The binder covered an exposed strand edge and the neighbouring C-terminal helix of its target, a dTTP/UTP pyrophosphatase from an unclassified Planctomycetota bacterium. It was a minibinder of 92 residues.

Target sequence: MERALAGRTLVLASASPRRHDLLGRTGLKFEVEPADADETMNLALGAAAIAEDLALRKARMVAGRRASEASASPAAALILGSDTVVVLGEDENPARRFLEKAAHAQEALEMLRALSGTRHRVITGVAAVRVDGDVSLEFADHETTWVTMRRLNDEELAAYVASGEWEGKAGAYGIQGSADRFVERLEGGGFDNVVGLPVERTLALLGRACAALP

Starting binder sequence: MSKKEFKKDRKELKKILKEMKKEFGMEYEEDGNELRVSNDKDSVRVRIDSDPPKFTVEFEGEDHPREKLESSKVDNAKRLLRVLAEYYREQR

Predicted structure:
Amino acid sequence: MERALAGRTLVLASASPRRHDLLGRTGLKFEVEPADADETMNLALGAAAIAEDLALRKARMVAGRRASEASASPAAALILGSDTVVVLGEDENPARRFLEKAAHAQEALEMLRALSGTRHRVITGVAAVRVDGDVSLEFADHETTWVTMRRLNDEELAAYVASGEWEGKAGAYGIQGSADRFVERLEGGGFDNVVGLPVERTLALLGRACAALP
Amino acid sequence: MSKKEFKKDRKELKKILKEMKKEFGMEYEEDGNELRVSNDKDSVRVRIDSDPPKFTVEFEGEDHPREKLESSKVDNAKRLLRVLAEYYREQR
Repeated sequence: MERALAGRTLVLASASPRRHDLLGRTGLKFEVEPADADETMNLALGAAAIAEDLALRKARMVAGRRASEASASPAAALILGSDTVVVLGEDENPARRFLEKAAHAQEALEMLRALSGTRHRVITGVAAVRVDGDVSLEFADHETTWVTMRRLNDEELAAYVASGEWEGKAGAYGIQGSADRFVERLEGGGFDNVVGLPVERTLALLGRACAALP
Repeated sequence: MSKKEFKKDRKELKKILKEMKKEFGMEYEEDGNELRVSNDKDSVRVRIDSDPPKFTVEFEGEDHPREKLESSKVDNAKRLLRVLAEYYREQR
């Protein structure tokens, strides 16, 4: 596993505790360097491309910082970026809506009401970036999970919002916690993708990034 | 990059892409400083900038993660293209 990194330092460009935990389960050693990249969505793109683009921005920011410091650093870095979007509606639908992180409880409640009784997409983009002197390599992929959420009553909504489990999560819910009881079905993608990191695809992407142009 | 170096590098990259076109039945296109081979699923694009010198290779596909290389050296672009050609041979 560490041999696949070929002596590179793996850096997770995310502050998400969930992504930290998911990546940690792989046994890979890594550093954390959060990116404060611009999260403005390019709405001309389909949702999967948006997730990949946002993931790339995070990875590029950290890679750029590390490359500018390369003369002081003994090892090249491999930067992993990720971003999760929650989407109501298909890309062709003008009413397509991205549900971002709620700023407060009332917004979380509105988002959960909007998702109640729907089939929506949770898309996590992953990106790997490395800069080896003159060579810059970027890799991007995504996983889409269709989530079918049952209809939620007002009592359930109020209790979930009061719990605070919505904080920091796109769409105002986290499937790892009590919101797993809201979900009837996952299709096309995995549970880990909905949590915030599609681990199998991430490992494959990191492997490709390490094997490219040794 | 001098005009002579640009012409040489472009010719070398074009040769590899034309070999991919012939071997894999892909479509070859040019648009200014960009060379491309593609089919209904995949696209391999090469862009050549002369000032400053930069070679960009992008690989996109339905069943493949997006990949992008940037380098100031044509040999790195050529190497990635040969790796991609080998990938396509394994698909046959």

The binder's fifth strand paired through its backbone with the target's Ser136, Glu138 and Ala140, while its second helix lay nearby. The target offered hydrophobic side chains at Val135, Leu137, Phe139, Leu205 and Leu213, with Asp134 at one end of the site and Arg208 toward the other. Every structure and outcome here came from computational prediction, and none from an assay. Each design was made by editing the template, meaning the best binder so far.

The first design changed Glu67 to Asp and Lys73 to Met, with no predicted consequence for complex formation. Asp67, on the binder's fifth strand, still packed against the target's Phe139 and formed a salt bridge with Arg208, so a shorter acid apparently sufficed. In the following loop, Met73 only grazed the target's Asp134, as lysine had. The starting binder remained the template.

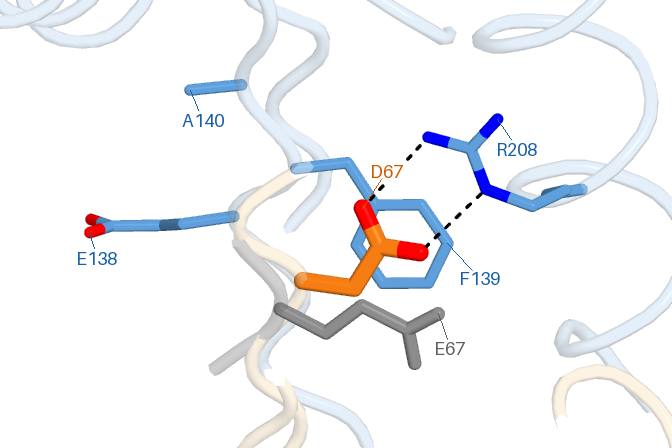
Glu67 to Asp beside the target's Phe139 and Arg208, with the old side chain gray, the new one orange and target residues blue. In every panel, a dashed line is a polar contact in that particular model; the description keeps to bonds found in a majority of the models.

With Glu67 to Gln and Leu69 to Met, predicted binding was about equivalent to the template's. Gln67 stayed against the target's Phe139 but gave up the salt bridge to Arg208. Met69, on the same strand, kept leucine's contacts with the target's Val135 and Leu137 and also reached Leu213. These changes may have offset each other, or each may have mattered little. Neither was kept.

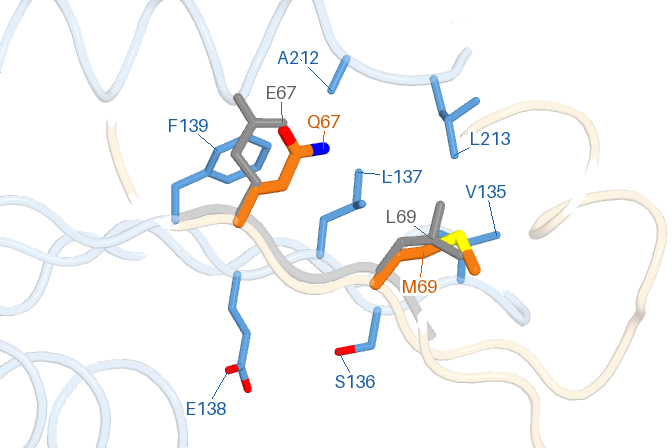
Leu69 to Met and Glu67 to Gln near the target's Val135, Leu137, Phe139 and Leu213.

The Ser72 to Ala and Arg79 to Asn variant lost predicted affinity. Ser72, in the loop after the strand, had hydrogen-bonded to the target's Asp134 through both backbone and side chain, whereas alanine, lacking a hydroxyl, hardly met it. On the second helix, Asn79 traded arginine's packing on the target's Leu213 for a hydrogen bond to the Pro214 backbone. Either change could explain the loss, and the template stood.

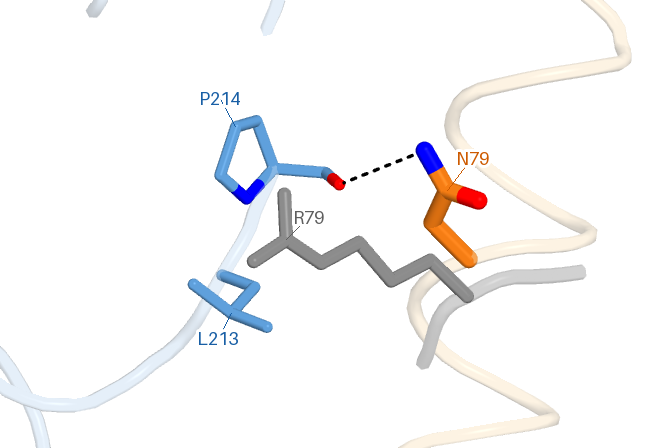
Arg79 to Asn beside the target's Leu213 and Pro214.

Pro65 to Ile together with Val83 to Asp brought a predicted gain in complex formation. Ile65, in the loop before the strand, retained proline's contacts with the target's Asp141, Leu205 and Arg208 and added Phe139. On the second helix, Val83 had made no lasting contact, but Asp83 formed a salt bridge with the target's Arg208, against which the binder's Glu67 now packed too. Better hydrophobic cover and another acid beside the arginine both plausibly helped. This design became the template.

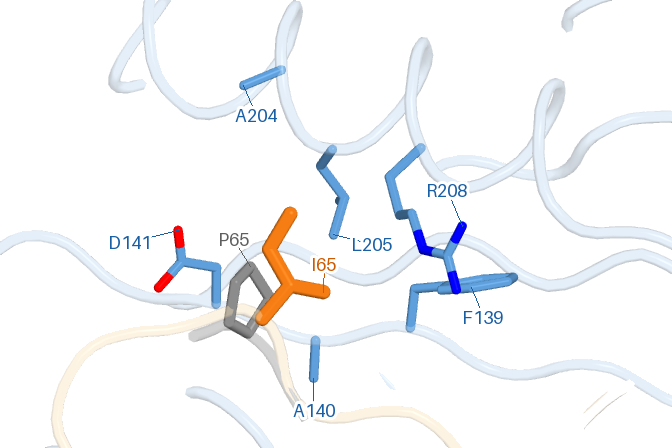
Pro65 to Ile among the target's Phe139, Asp141, Leu205 and Arg208.

Against this template, Lys22 to Glu with Glu67 to Met gave weaker predicted binding. Position 22, on the first helix, stayed clear of the target. Met67 kept the contact with the target's Phe139 but lost Arg208, and the binder's Asp83 lost its salt bridge as well. This suggested that a polar group at 67 helped position the arginine. The edits were dropped.

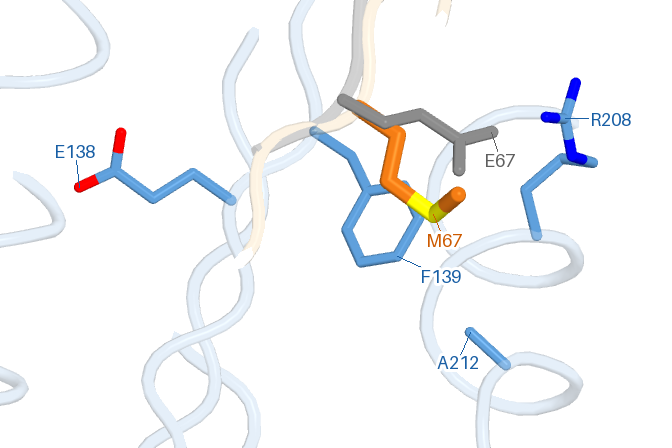
Glu67 to Met near the target's Phe139 and Arg208.

The Glu67 to Lys and Asn76 to Met variant lost a great deal of predicted affinity. It could not be placed reliably on the target, so its contacts were unknown. Lysine would have put a positive charge beside the target's Arg208, a likely repulsion, although replacing Asn76, which had rested on the target's Val135 from the second helix, may have contributed. The template was unchanged.

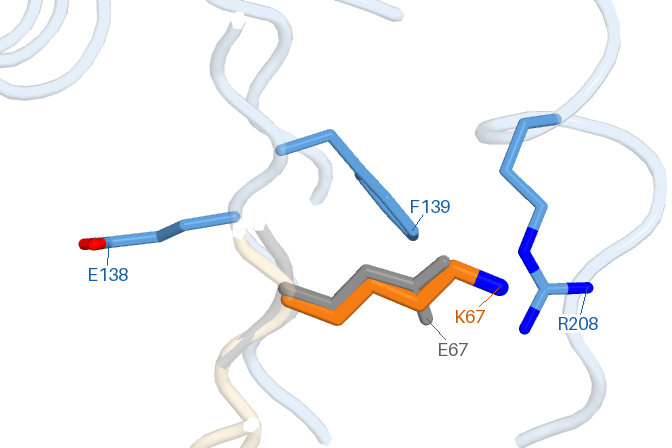
Glu67 to Lys, laid onto the template's pose, near the target's Phe139 and Arg208.

Lys68 to Phe and Leu69 to Met made no appreciable difference to predicted complex formation. Phe68 removed a positive charge near the target's Arg60 and packed on Glu138, while preserving the backbone hydrogen bond to that residue. Met69 covered the target's Val135 and Leu137 just as leucine had. Strand pairing runs through the backbone, which may explain this tolerance. Neither edit was adopted.

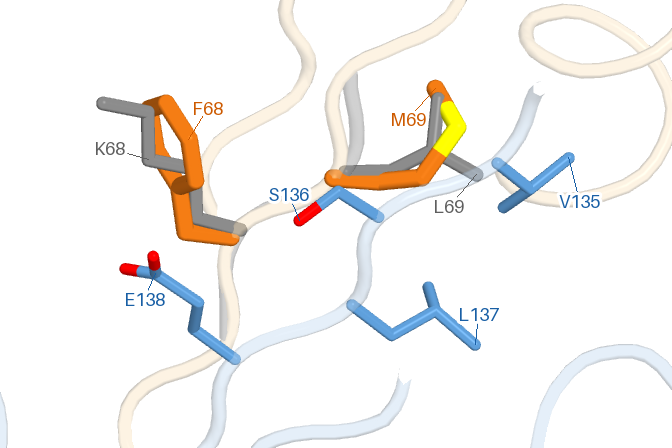
Leu69 to Met and Lys68 to Phe along the target's strand from Val135 to Glu138.

Ser72 to Asp with Lys73 to Asp was predicted to bind more weakly than the template. Asp72 replaced serine's hydrogen bonds to the target's Asp134 with a close approach of like charges, and Asp73 made no lasting contact. The binder's Ser71 also lost its hydrogen bond to Asp134. An acidic loop seemed poorly suited to an acidic partner, and the design was set aside.

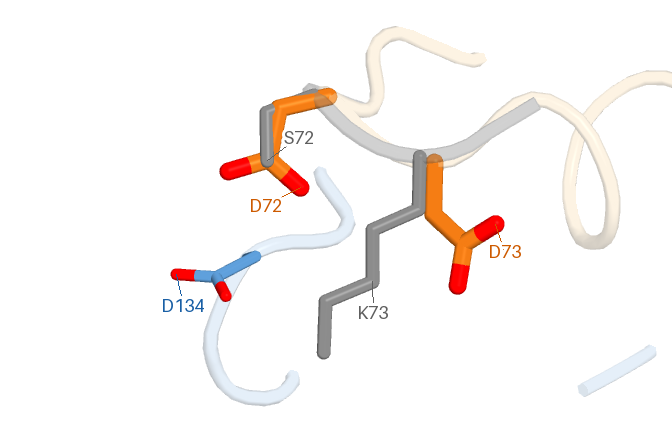
Ser72 to Asp and Lys73 to Asp beside the target's Asp134.

The variant carrying Glu67 to Phe and Arg79 to Leu lost affinity in the prediction. Like methionine before it, Phe67 touched the target's Phe139 but not Arg208, which also lost its contacts with the binder's Ile65 and Asp83. Leu79 packed on the target's Leu213, where this template's arginine had hydrogen-bonded to the Pro214 backbone. The recurring disruption around Arg208 was the likelier cause, and the template stayed.

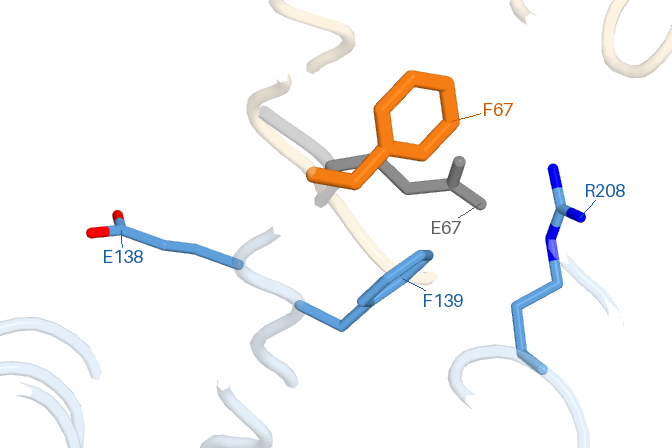
Glu67 to Phe near the target's Phe139 and Arg208.

For Ser71 to Val and Ser72 to Asn, the predicted consequence was a large loss in complex formation. No dependable arrangement of the complex emerged. Both serines, at the end of the binder's strand, had hydrogen-bonded to the target's Asp134. Valine has no hydroxyl and asparagine is bulkier, so the pair probably upset that close fit. Both edits were discarded.

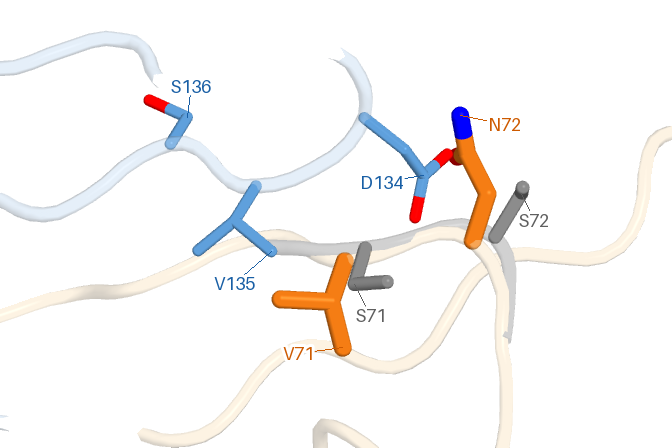
Ser71 to Val and Ser72 to Asn, laid onto the template's pose, near the target's Asp134, Val135 and Ser136.

Met20 to Ile with Tyr87 to Trp gave stronger predicted binding than the template. Position 20, on the first helix, lay away from the target. Trp87, on the second helix, packed on the target's Arg208, as tyrosine had. A larger aromatic ring can offer an arginine more surface, but the unchanged contacts did not explain the gain. Both edits entered the template.

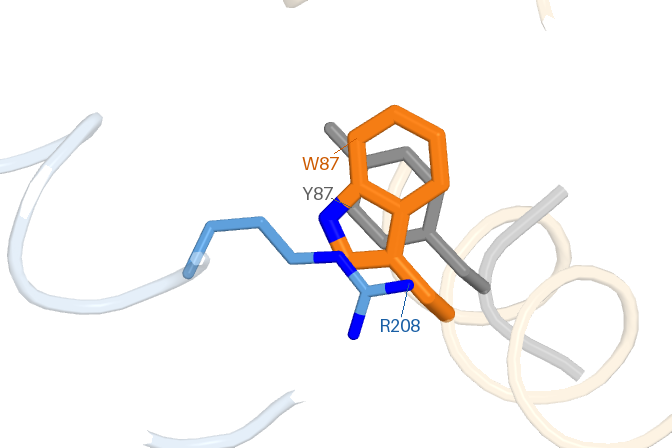
Tyr87 to Trp beside the target's Arg208.

The Ile65 to Val and Leu80 to Ile variant was computed to lose affinity. The shorter Val65 still met the target's Phe139, Asp141 and Leu205 but no longer reached Arg208. On the second helix, Ile80 touched the target's Leu213 in place of Leu137. New contacts from the binder's Lys73 and Asn76 to Asp134 apparently did not compensate for the altered packing, so the template held.

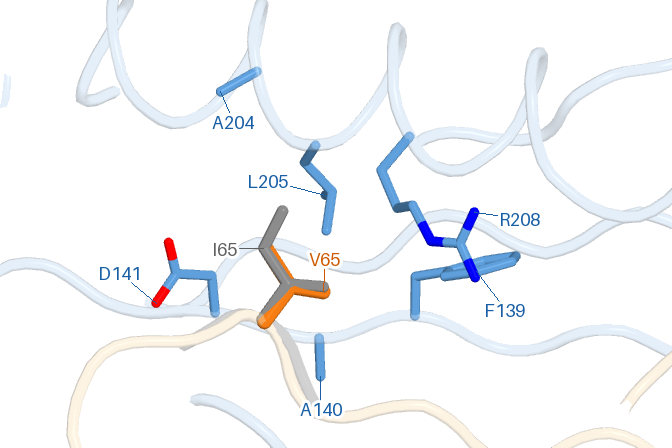
Ile65 to Val among the target's Phe139, Asp141, Leu205 and Arg208.

Leu69 to Arg and Glu70 to Arg led to a predicted loss in complex formation. Arg69 left the target's Val135 and brought positive charge near Arg208, whose salt bridge with the binder's Asp83 disappeared. Arg70 kept its backbone bond to the target's Ser136 and gained a salt bridge with Glu138, but also approached Arg60. Repulsion and poorer packing probably outweighed the new ion pair. Neither edit was retained.

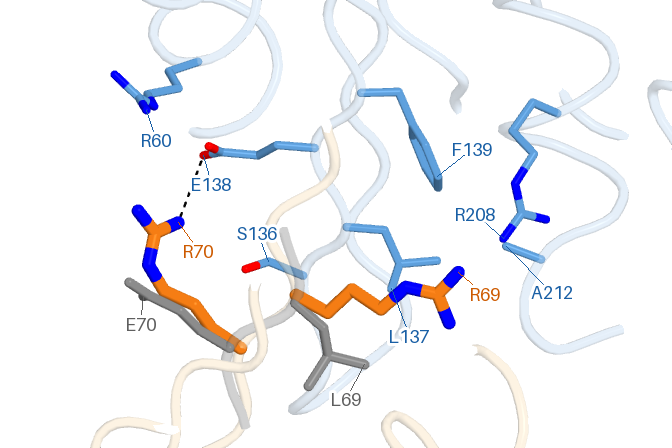
Leu69 to Arg and Glu70 to Arg near the target's Arg60, Leu137, Glu138 and Arg208.

Lys68 to Thr with Asp83 to Ile was far weaker than the template in predicted binding. Thr68 preserved the backbone bond to the target's Glu138. Ile83 exchanged the salt bridge with the target's Arg208 for packing on Leu213, and the binder's Leu80 lost touch with Leu137. Since position 68 had tolerated phenylalanine, losing the acid was the more likely cause. The template was kept.

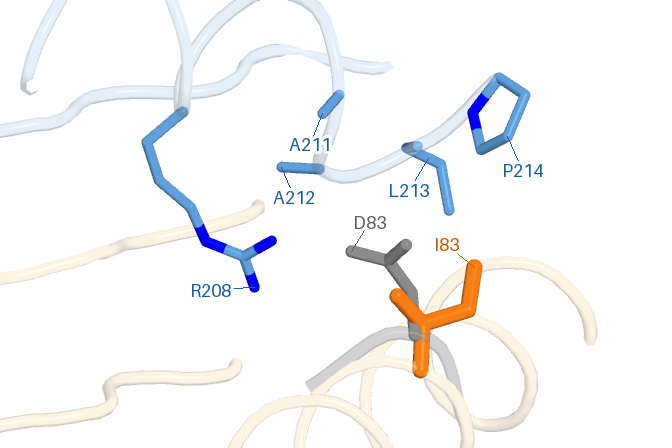
Asp83 to Ile near the target's Arg208 and Leu213.

The Arg66 to Gln and Leu80 to Phe variant gained predicted affinity. Gln66, at the start of the strand, gave up a salt bridge with the target's Glu52 but kept its backbone bond and packing with Ala140. Phe80 spanned the target's Leu137 and Leu213, where leucine had reached only the former. Fuller cover of this hydrophobic patch was a plausible reason, though neither edit was tested alone. This became the new template.

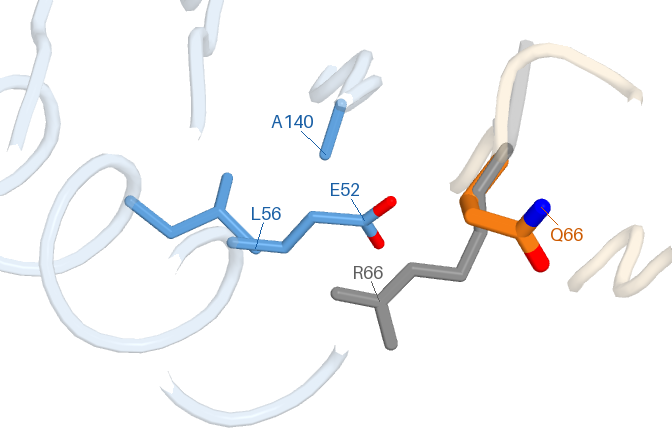
Arg66 to Gln near the target's Glu52, Leu56 and Ala140.

Val44 to Pro and Glu67 to Gln left predicted complex formation about the same. Position 44, on the third strand, made no lasting target contact. Gln67 still packed on the target's Phe139 and Arg208, replacing the salt bridge with a hydrogen bond. As with the earlier glutamine design, a neutral polar side chain seemed adequate here. The template did not change.

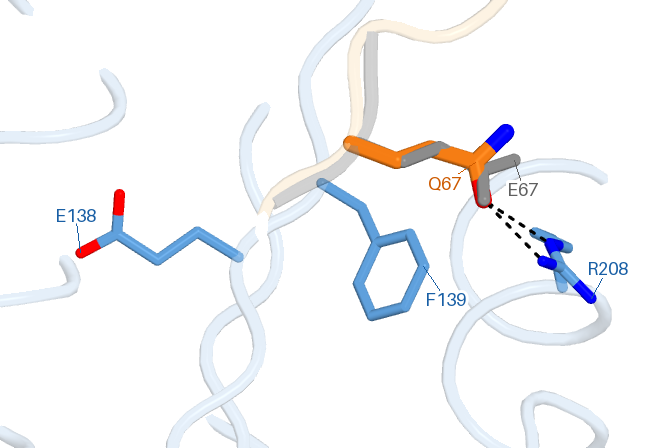
Glu67 to Gln beside the target's Phe139 and Arg208.

Relative to the template, Ser71 to Arg with Phe80 to Tyr was predicted to bind much more weakly, and no trustworthy complex was obtained. Arginine might complement the target's Asp134 in charge, but was perhaps too large for serine's place. Tyrosine would have added a hydroxyl near the target's hydrophobic Leu137 and Leu213. Either could have been responsible, and both were left out.

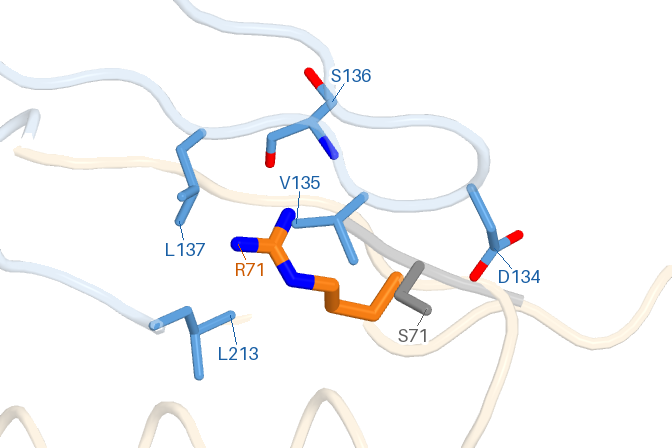
Ser71 to Arg, laid onto the template's pose, near the target's Asp134, Val135 and Ser136.

The best design overall thus carried Met20 to Ile, Pro65 to Ile, Arg66 to Gln, Leu80 to Phe, Val83 to Asp and Tyr87 to Trp. It was predicted to bind far better than the starting binder, with a confidently modelled interface.

Final binder sequence: MSKKEFKKDRKELKKILKEIKKEFGMEYEEDGNELRVSNDKDSVRVRIDSDPPKFTVEFEGEDHIQEKLESSKVDNAKRFLRDLAEWYREQR

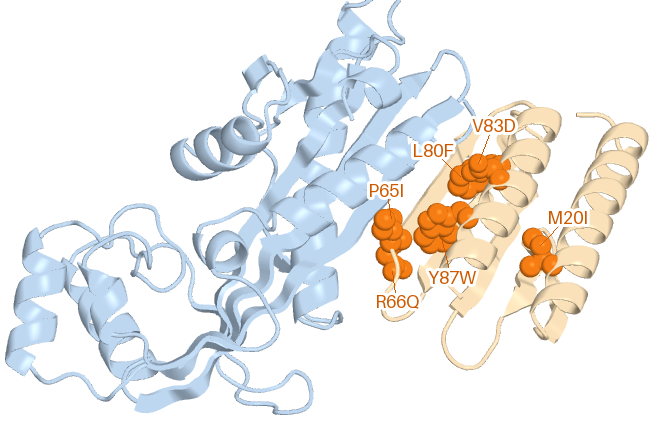
The final complex, with the target pale blue, the binder pale orange and side chains that differ from the start as orange spheres.

Although edits always came in pairs, the predictions favored a consistent arrangement. Binder positions 66, 68 and 70 paired their backbones with the target's strand. Around the target's Arg208, the favored binder residues were Asp83, Trp87 and an acid or glutamine at 67. Hydrophobic cover came from Ile65 on the target's Phe139 and Leu205, leucine or methionine at 69 on Val135 and Leu137, and Phe80 across Leu137 and Leu213. Small hydroxyl-bearing serines at 71 and 72 suited the target's Asp134. The predictions argued against positive charge near Arg208, nonpolar residues at 67 or 83, reduced reach at 65, and acidic or bulkier replacements for those serines.